The target was a substrate-binding domain-containing protein from Paenibacillus.

Target sequence: MGLKLHLSPTMNPIKIGATPELFTENILPHLSGLKLDTTTYFGDAEQLLELLKEERVDLILTNQRFLTPGIEYVRLMEESFVIVAPMETAVPDFMLLKEKERWLSEQKWISYGLELPIIRRYWKEFFKKGPLINPAHVIPSMDLILKAVEEGAGMSLLPTHILKHQHGTNPRWKIIFEDLKVHNEIFIGFKSKHKHVLVINEFIQRVSEDVRDEPRDVHLASNSH

Starting minibinder sequence: PLTLAEAIFLFRLQMENLIEEYSDLERKNPGSDSAEVQDERRYYGEVYERFTRRFIRRVRAAL

Structure prediction before any mutation:
Amino acid sequence: MGLKLHLSPTMNPIKIGATPELFTENILPHLSGLKLDTTTYFGDAEQLLELLKEERVDLILTNQRFLTPGIEYVRLMEESFVIVAPMETAVPDFMLLKEKERWLSEQKWISYGLELPIIRRYWKEFFKKGPLINPAHVIPSMDLILKAVEEGAGMSLLPTHILKHQHGTNPRWKIIFEDLKVHNEIFIGFKSKHKHVLVINEFIQRVSEDVRDEPRDVHLASNSH
Amino acid sequence: PLTLAEAIFLFRLQMENLIEEYSDLERKNPGSDSAEVQDERRYYGEVYERFTRRFIRRVRAAL
Repeated sequence: MGLKLHLSPTMNPIKIGATPELFTENILPHLSGLKLDTTTYFGDAEQLLELLKEERVDLILTNQRFLTPGIEYVRLMEESFVIVAPMETAVPDFMLLKEKERWLSEQKWISYGLELPIIRRYWKEFFKKGPLINPAHVIPSMDLILKAVEEGAGMSLLPTHILKHQHGTNPRWKIIFEDLKVHNEIFIGFKSKHKHVLVINEFIQRVSEDVRDEPRDVHLASNSH
Repeated sequence: PLTLAEAIFLFRLQMENLIEEYSDLERKNPGSDSAEVQDERRYYGEVYERFTRRFIRRVRAAL
């Protein structure tokens, strides 16, 4: 009896916040089987958090959790970022880690943002220092970055799930230093007061139904000597 | 193309990273004349020149 007003009128259609990339990978494949009306709002992680706080969306799909009272998150999957370069890039063999860092710093880079958000994490994790990189291009779209890499404009850090959709018999891009990956987790965020709402749980269950992490060299990493 | 404000922001960020790395090198290797440390100093000098040239070009383009 106490839940009847919370179960019906606030979530028809269910309002979903996501980045375009996460929507494409994690939500779009499920729409045909979904028995819910939906409305989607695109934004970055901070914009989506604000929409959720204002109840302008019912849930968000994000790779960043912000500690916010009244908001809960469930883990959906892991994503990985790798360096993607134009196919013709001449990559030295047998580089020491210091030599890799210096060589990488001398290349043309395409960054998602002026602050080098993913590049900075990569440098911190593997080289233990800040990047000495001056990006040739700043493009705030991961799909457009991949197209720029294909055109030879530079290299970048891109999520592996985007690469699956672009892979053909003769790709114009390649992954370099594939053993050096930055990992993120992807979450669904919602208001804590709605955690028992049937529509929320049905959506989460549906989107989670066929999720799996990207394989890591499943057919190539057989030699360990 | 970058605005003037964006060019200044990016240059400051680049110089902050460079200064931190150079300072860390000197703090960990006070007074060293080793070939490895001298190579690192030379490299950071090259980075400084590269960042400065790019900054000047961006400022000129924004004006």

All structures were computer models, and all effects on binding were predicted from them rather than measured.

## Design 1: F51R

F51, on the binder's second helix, rested against target residues L132, I133 and N134. Our model suggested that F51R hindered recognition of the target. The variant could not be placed on the target with confidence, so its contacts were unknown. Trading an aromatic ring for a charged side chain probably removed a nonpolar cover from this loop. The starting sequence remained the parent, the design on which the next swap was made.

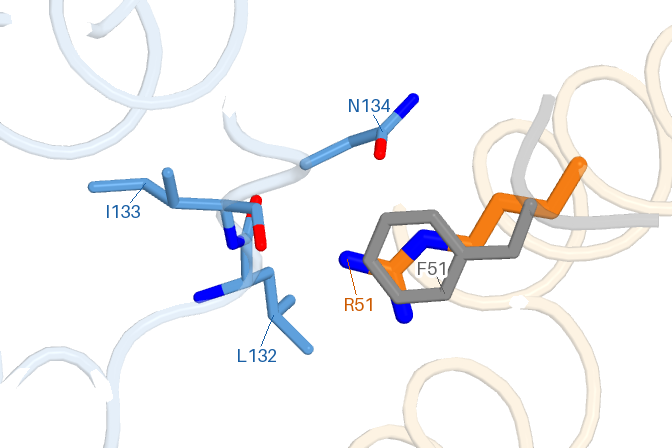
F51R, with the old side chain in gray, the new one in orange and target residues L132, I133 and N134 in blue. These views use one predicted model apiece and draw its polar contacts as dashes; the description keeps to bonds found in a majority of the models.

## Design 2: R58H

Farther along that helix, R58 hydrogen-bonded to the target's N134 and to the backbone of P135. With R58H, predicted affinity was similar to the parent's. Histidine made no lasting target contact, while binder N17 gained packing against target G130 and binder E21 formed a salt bridge with target K129. Either these gains offset the loss or arginine's hydrogen bonds were worth little. The swap was not kept.

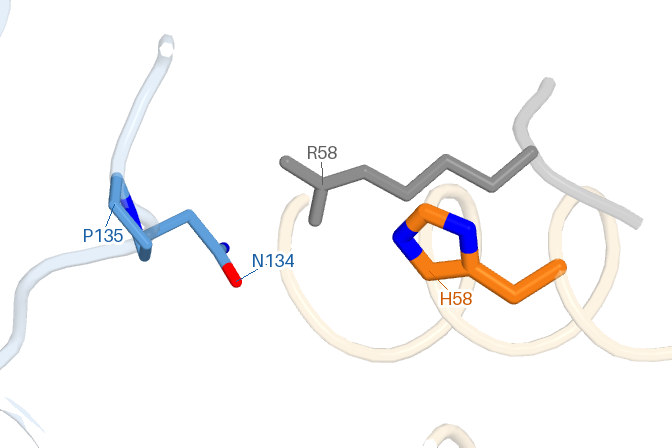
R58H beside target residues N134 and P135.

## Design 3: Y43Q

Y43, also on the binder's second helix, lay against target R102. Y43Q was predicted to weaken binding and was dropped. No reliable bound arrangement emerged. A tyrosine ring offers arginine a broad, flat surface, which the smaller and more flexible glutamine probably could not replace.

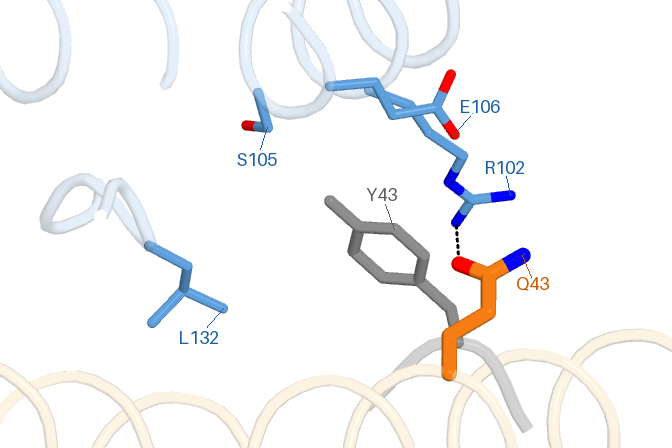
Y43Q with target residues R102, S105, E106 and L132.

## Design 4: R58Y

R58Y put an aromatic ring where arginine had hydrogen-bonded to target N134 and P135. Our model estimated that binding changed little, and the parent stayed. Tyrosine found no stable partner. The two contacts gained with histidine appeared again, while binder F9 and L10 lost their packing against target L114 and P135, respectively. These shifts apparently balanced out.

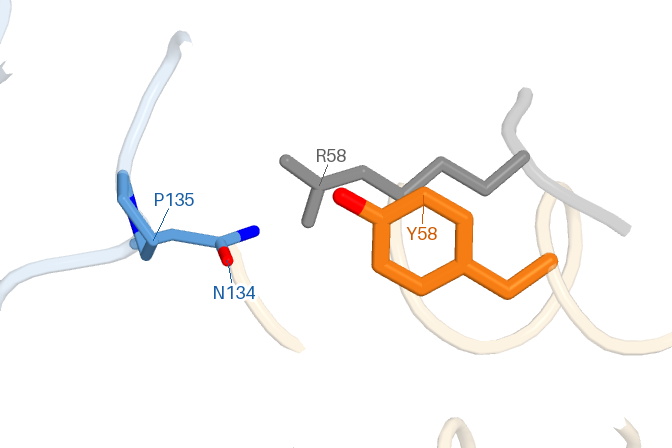
R58Y near target residues N134 and P135.

## Design 5: Y43S

Y43S replaced the ring that leaned on target R102 with a small polar side chain. Our calculations indicated that this disfavored complex formation, so it was set aside. The model gave no dependable picture of the complex. Serine has a hydroxyl but lacks tyrosine's reach and surface, which suggested that the ring mattered.

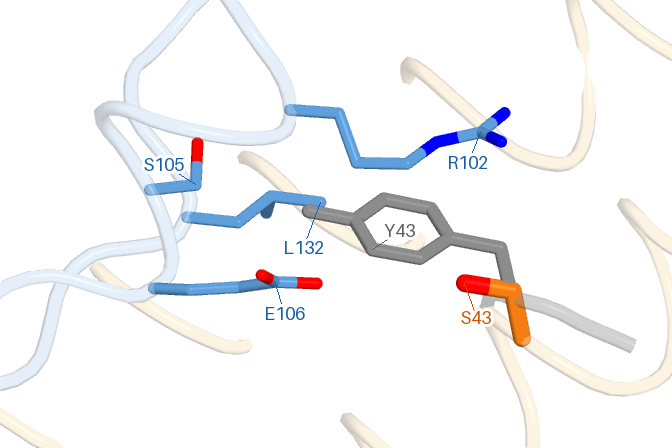
Y43S with target residues R102, S105, E106 and L132.

## Design 6: R58I

R58I exchanged the hydrogen-bond donor for target N134 and P135 for a branched, nonpolar side chain. The model suggested that recognition was essentially unaffected, and the swap was not adopted. Isoleucine did not consistently touch the target, and binder N17 again settled against target G130. With three quite different replacements tolerated, arginine's hydrogen bonds seemed to contribute little.

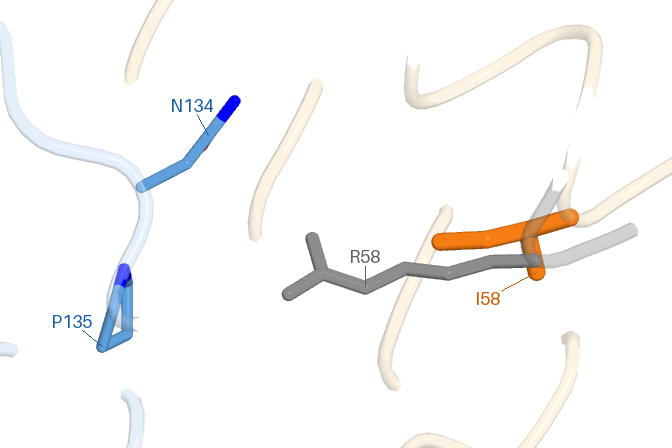
R58I alongside target residues N134 and P135.

## Design 7: Y43E

Y43E placed a negative charge where tyrosine had met the target's positive R102. Predicted affinity was lower than that of the parent, which was retained. The binding geometry was too uncertain to assign contacts. Together with glutamine and serine, glutamate pointed to a need for bulky, probably aromatic packing that an opposite charge could not satisfy.

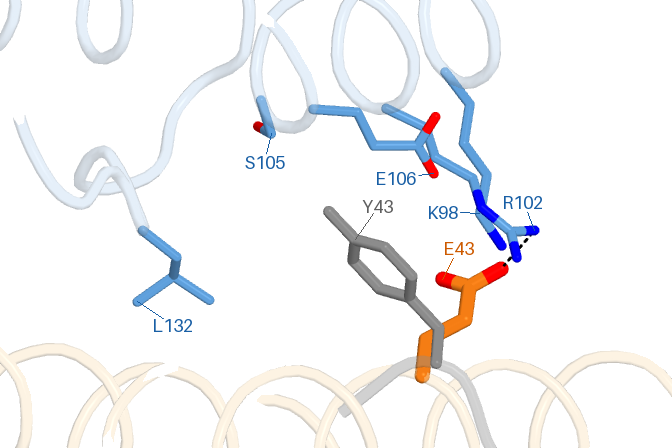
Y43E with target residues K98, R102, S105, E106 and L132.

## Design 8: R54Y

R54, on the binder's second helix, packed against target N134. R54Y was predicted to leave binding about as it was. Tyrosine touched both N134 and P135 and hydrogen-bonded to the P135 backbone, and binder N17 gained contact with target G130. However, binder F9, L10 and L13 lost contact with target L114, P135 and E115, respectively. The local gain may have been paid for along the first helix, and the swap was not kept.

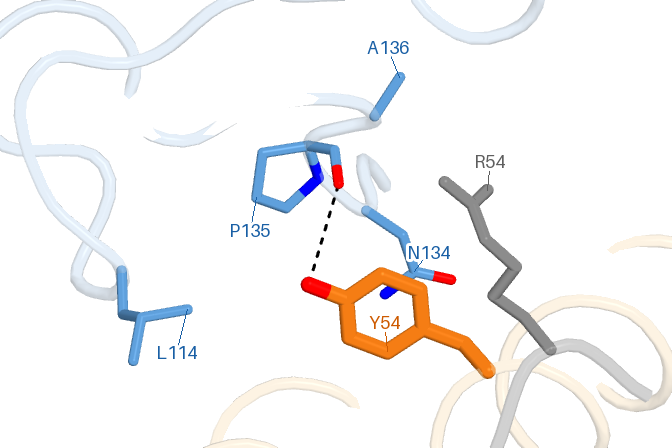
R54Y among target residues L114, N134, P135 and A136.

## Design 9: R54N

R54N put a short, neutral amide in place of the same arginine beside target N134. Our model estimated that it boosted binding. Asparagine still packed against N134, while binder L13 reached target L116 and binder N17 met target G130. That last contact had also appeared in neutral designs, so it was unlikely to explain the gain alone. A side chain smaller than arginine or tyrosine may have let the helices seat more comfortably. This design became the parent.

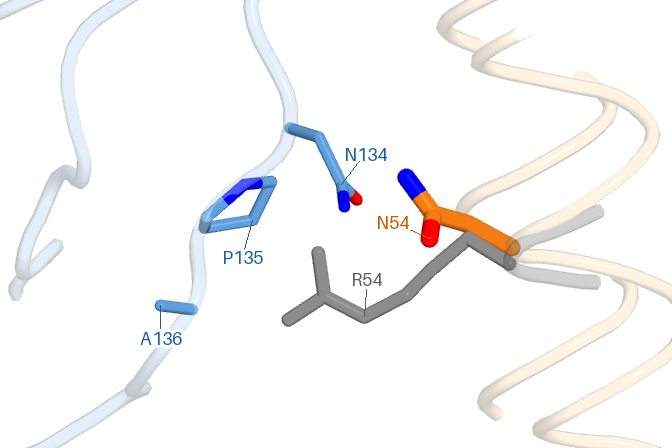
R54N with target residues N134, P135 and A136.

## Design 10: E40I

E40, on the binder's second helix, packed against target K98 and formed a salt bridge with it. By our calculations, E40I disfavored complex formation. Isoleucine made no persistent target contact, and binder L13 slipped away from target L116. Removing the acid from a positively charged patch was the likely cost, and the swap was discarded.

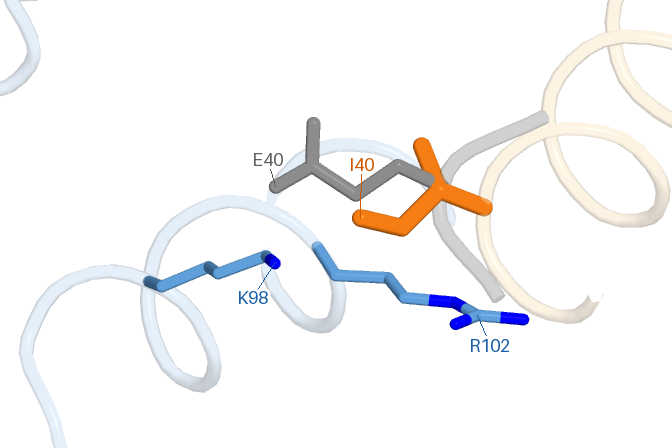
E40I facing target residues K98 and R102.

## Design 11: E40D

E40D kept the charge that paired with target K98 but shortened the side chain by one carbon. Our model suggested that it enhanced recognition. Aspartate gave up the packing against K98 but formed salt bridges with both K98 and R102. The shorter acid probably held its charge in a better position to serve both basic residues. R54N+E40D became the parent.

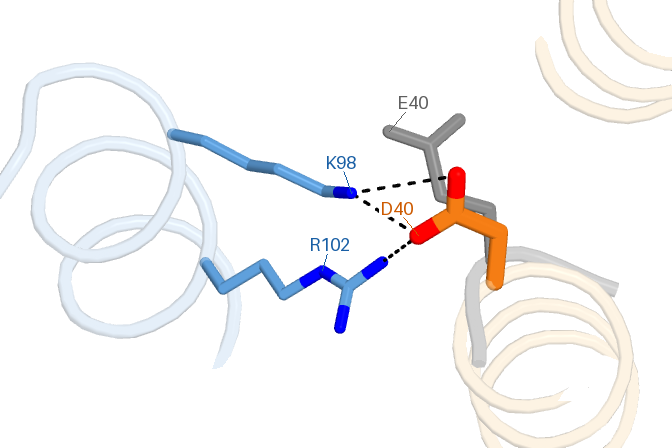
E40D facing target residues K98 and R102.

## Design 12: L10F

In this parent, L10 on the binder's first helix nestled against target L114 and P135. With L10F, predicted affinity was far lower. Phenylalanine kept both contacts and added target L116, which binder L13 no longer touched. The contacts alone did not explain so large a drop, though the bigger ring may have crowded a site that fitted leucine. Leucine was retained.

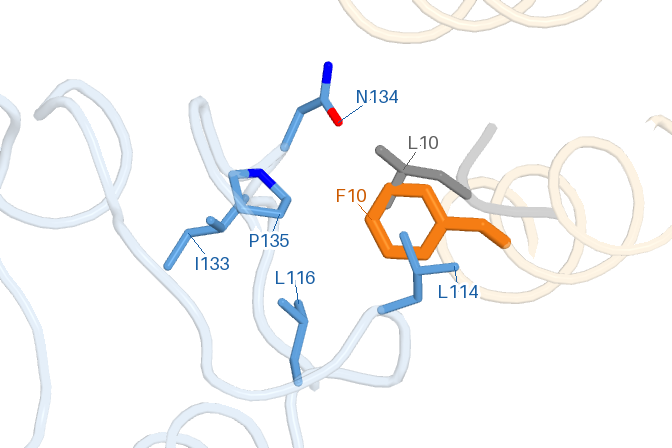
L10F among target residues L114, L116, I133, N134 and P135.

## Design 13: Q14E

One turn along the binder, Q14 hydrogen-bonded to target N134 and the backbone of I133. Q14E was predicted to weaken binding and was rejected. Glutamate still bonded to N134 but lost I133. Binder F51 gained packing against N134, while binder R58 lost its bond to that residue and binder L13 left target L116. Glutamine's amide can donate a hydrogen bond to a backbone carbonyl and a charged glutamate cannot, which probably accounted for the loss.

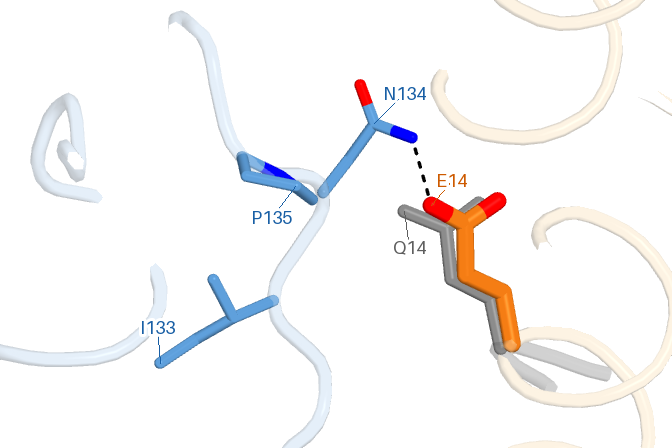
Q14E beside target residues I133, N134 and P135.

## Design 14: L13A

L13, on the binder's first helix, lay against target E115 and L116. The model estimated that L13A did not appreciably change binding, and the parent stood. Alanine had no sustained target contact, so leucine's packing seemed dispensable. This also cautioned against using the L116 contact to explain the earlier outcomes in which it came and went.

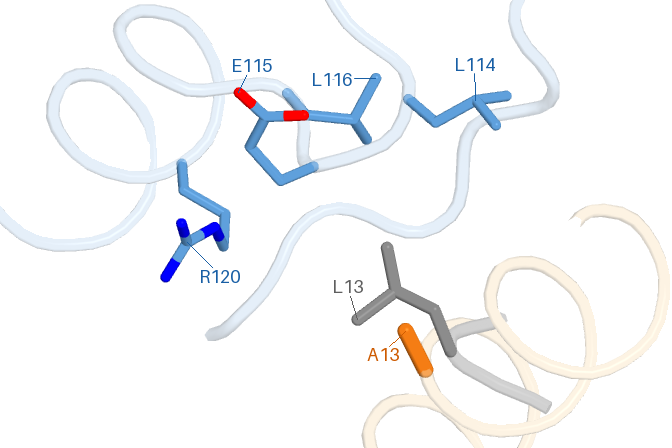
L13A with target residues L114, E115, L116 and R120.

## Design 15: E21Y

E21, farther along the binder's first helix, packed against target K129 without a salt bridge in this parent. Our calculations indicated that E21Y favored complex formation. Tyrosine packed against target E101, K129 and L132, and hydrogen-bonded to E101 and the G130 backbone. Nearby, binder E20 gained a salt bridge with target K124 and a bond to the G130 backbone, and binder D24 paired with target K129.

Binder L13, N54 and R58 lost their contacts with target L116, N134 and P135, respectively. The ring's ability to span a target helix and loop, along with the new charge pairs, probably outweighed those losses. The swap was kept.

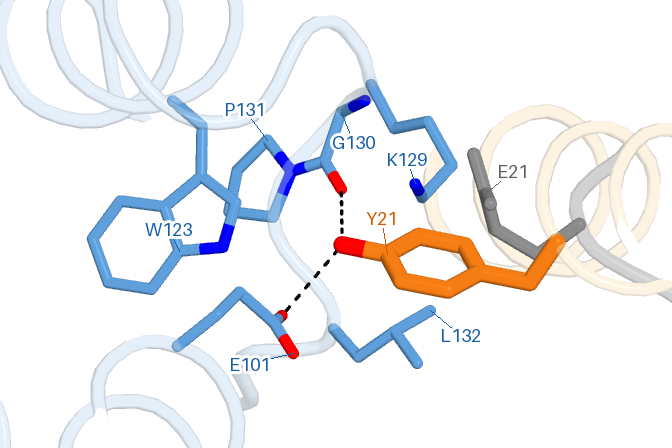
E21Y among target residues E101, W123, K129, G130, P131 and L132.

## The resulting binder

The best design overall was E21Y+E40D+R54N, which was predicted to bind far better than the starting minibinder.

Final sequence: PLTLAEAIFLFRLQMENLIEYYSDLERKNPGSDSAEVQDDRRYYGEVYERFTRNFIRRVRAAL

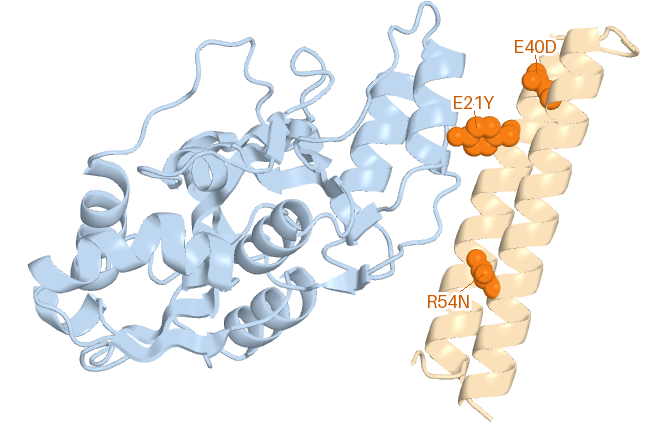
The whole final complex, with the target in pale blue, the binder in pale orange and the side chains that differ from the start as orange spheres.

## What the predictions favored

Along the target's K129 to P135 loop, the predictions favored close packing and well-placed hydrogen bonds. The binder supplied these with leucine at 10, glutamine at 14, tyrosine at 21 and phenylalanine at 51. At the target's basic K98 and R102 patch, they favored a short acid at binder position 40 and tyrosine at 43. Binder E20, D24, E36 and D39 added modelled salt bridges, though none was tested by a swap.

At binder position 54, asparagine was preferred to the larger arginine or tyrosine, even though it had no direct target contact in the final model. Positions 13 and 58 tolerated the replacements tried. The changes to avoid, by these predictions, were a bulky ring at 10 above all, then an acid at 14, a nonpolar residue at 40, a smaller polar or acidic residue at 43 and a positive charge at 51.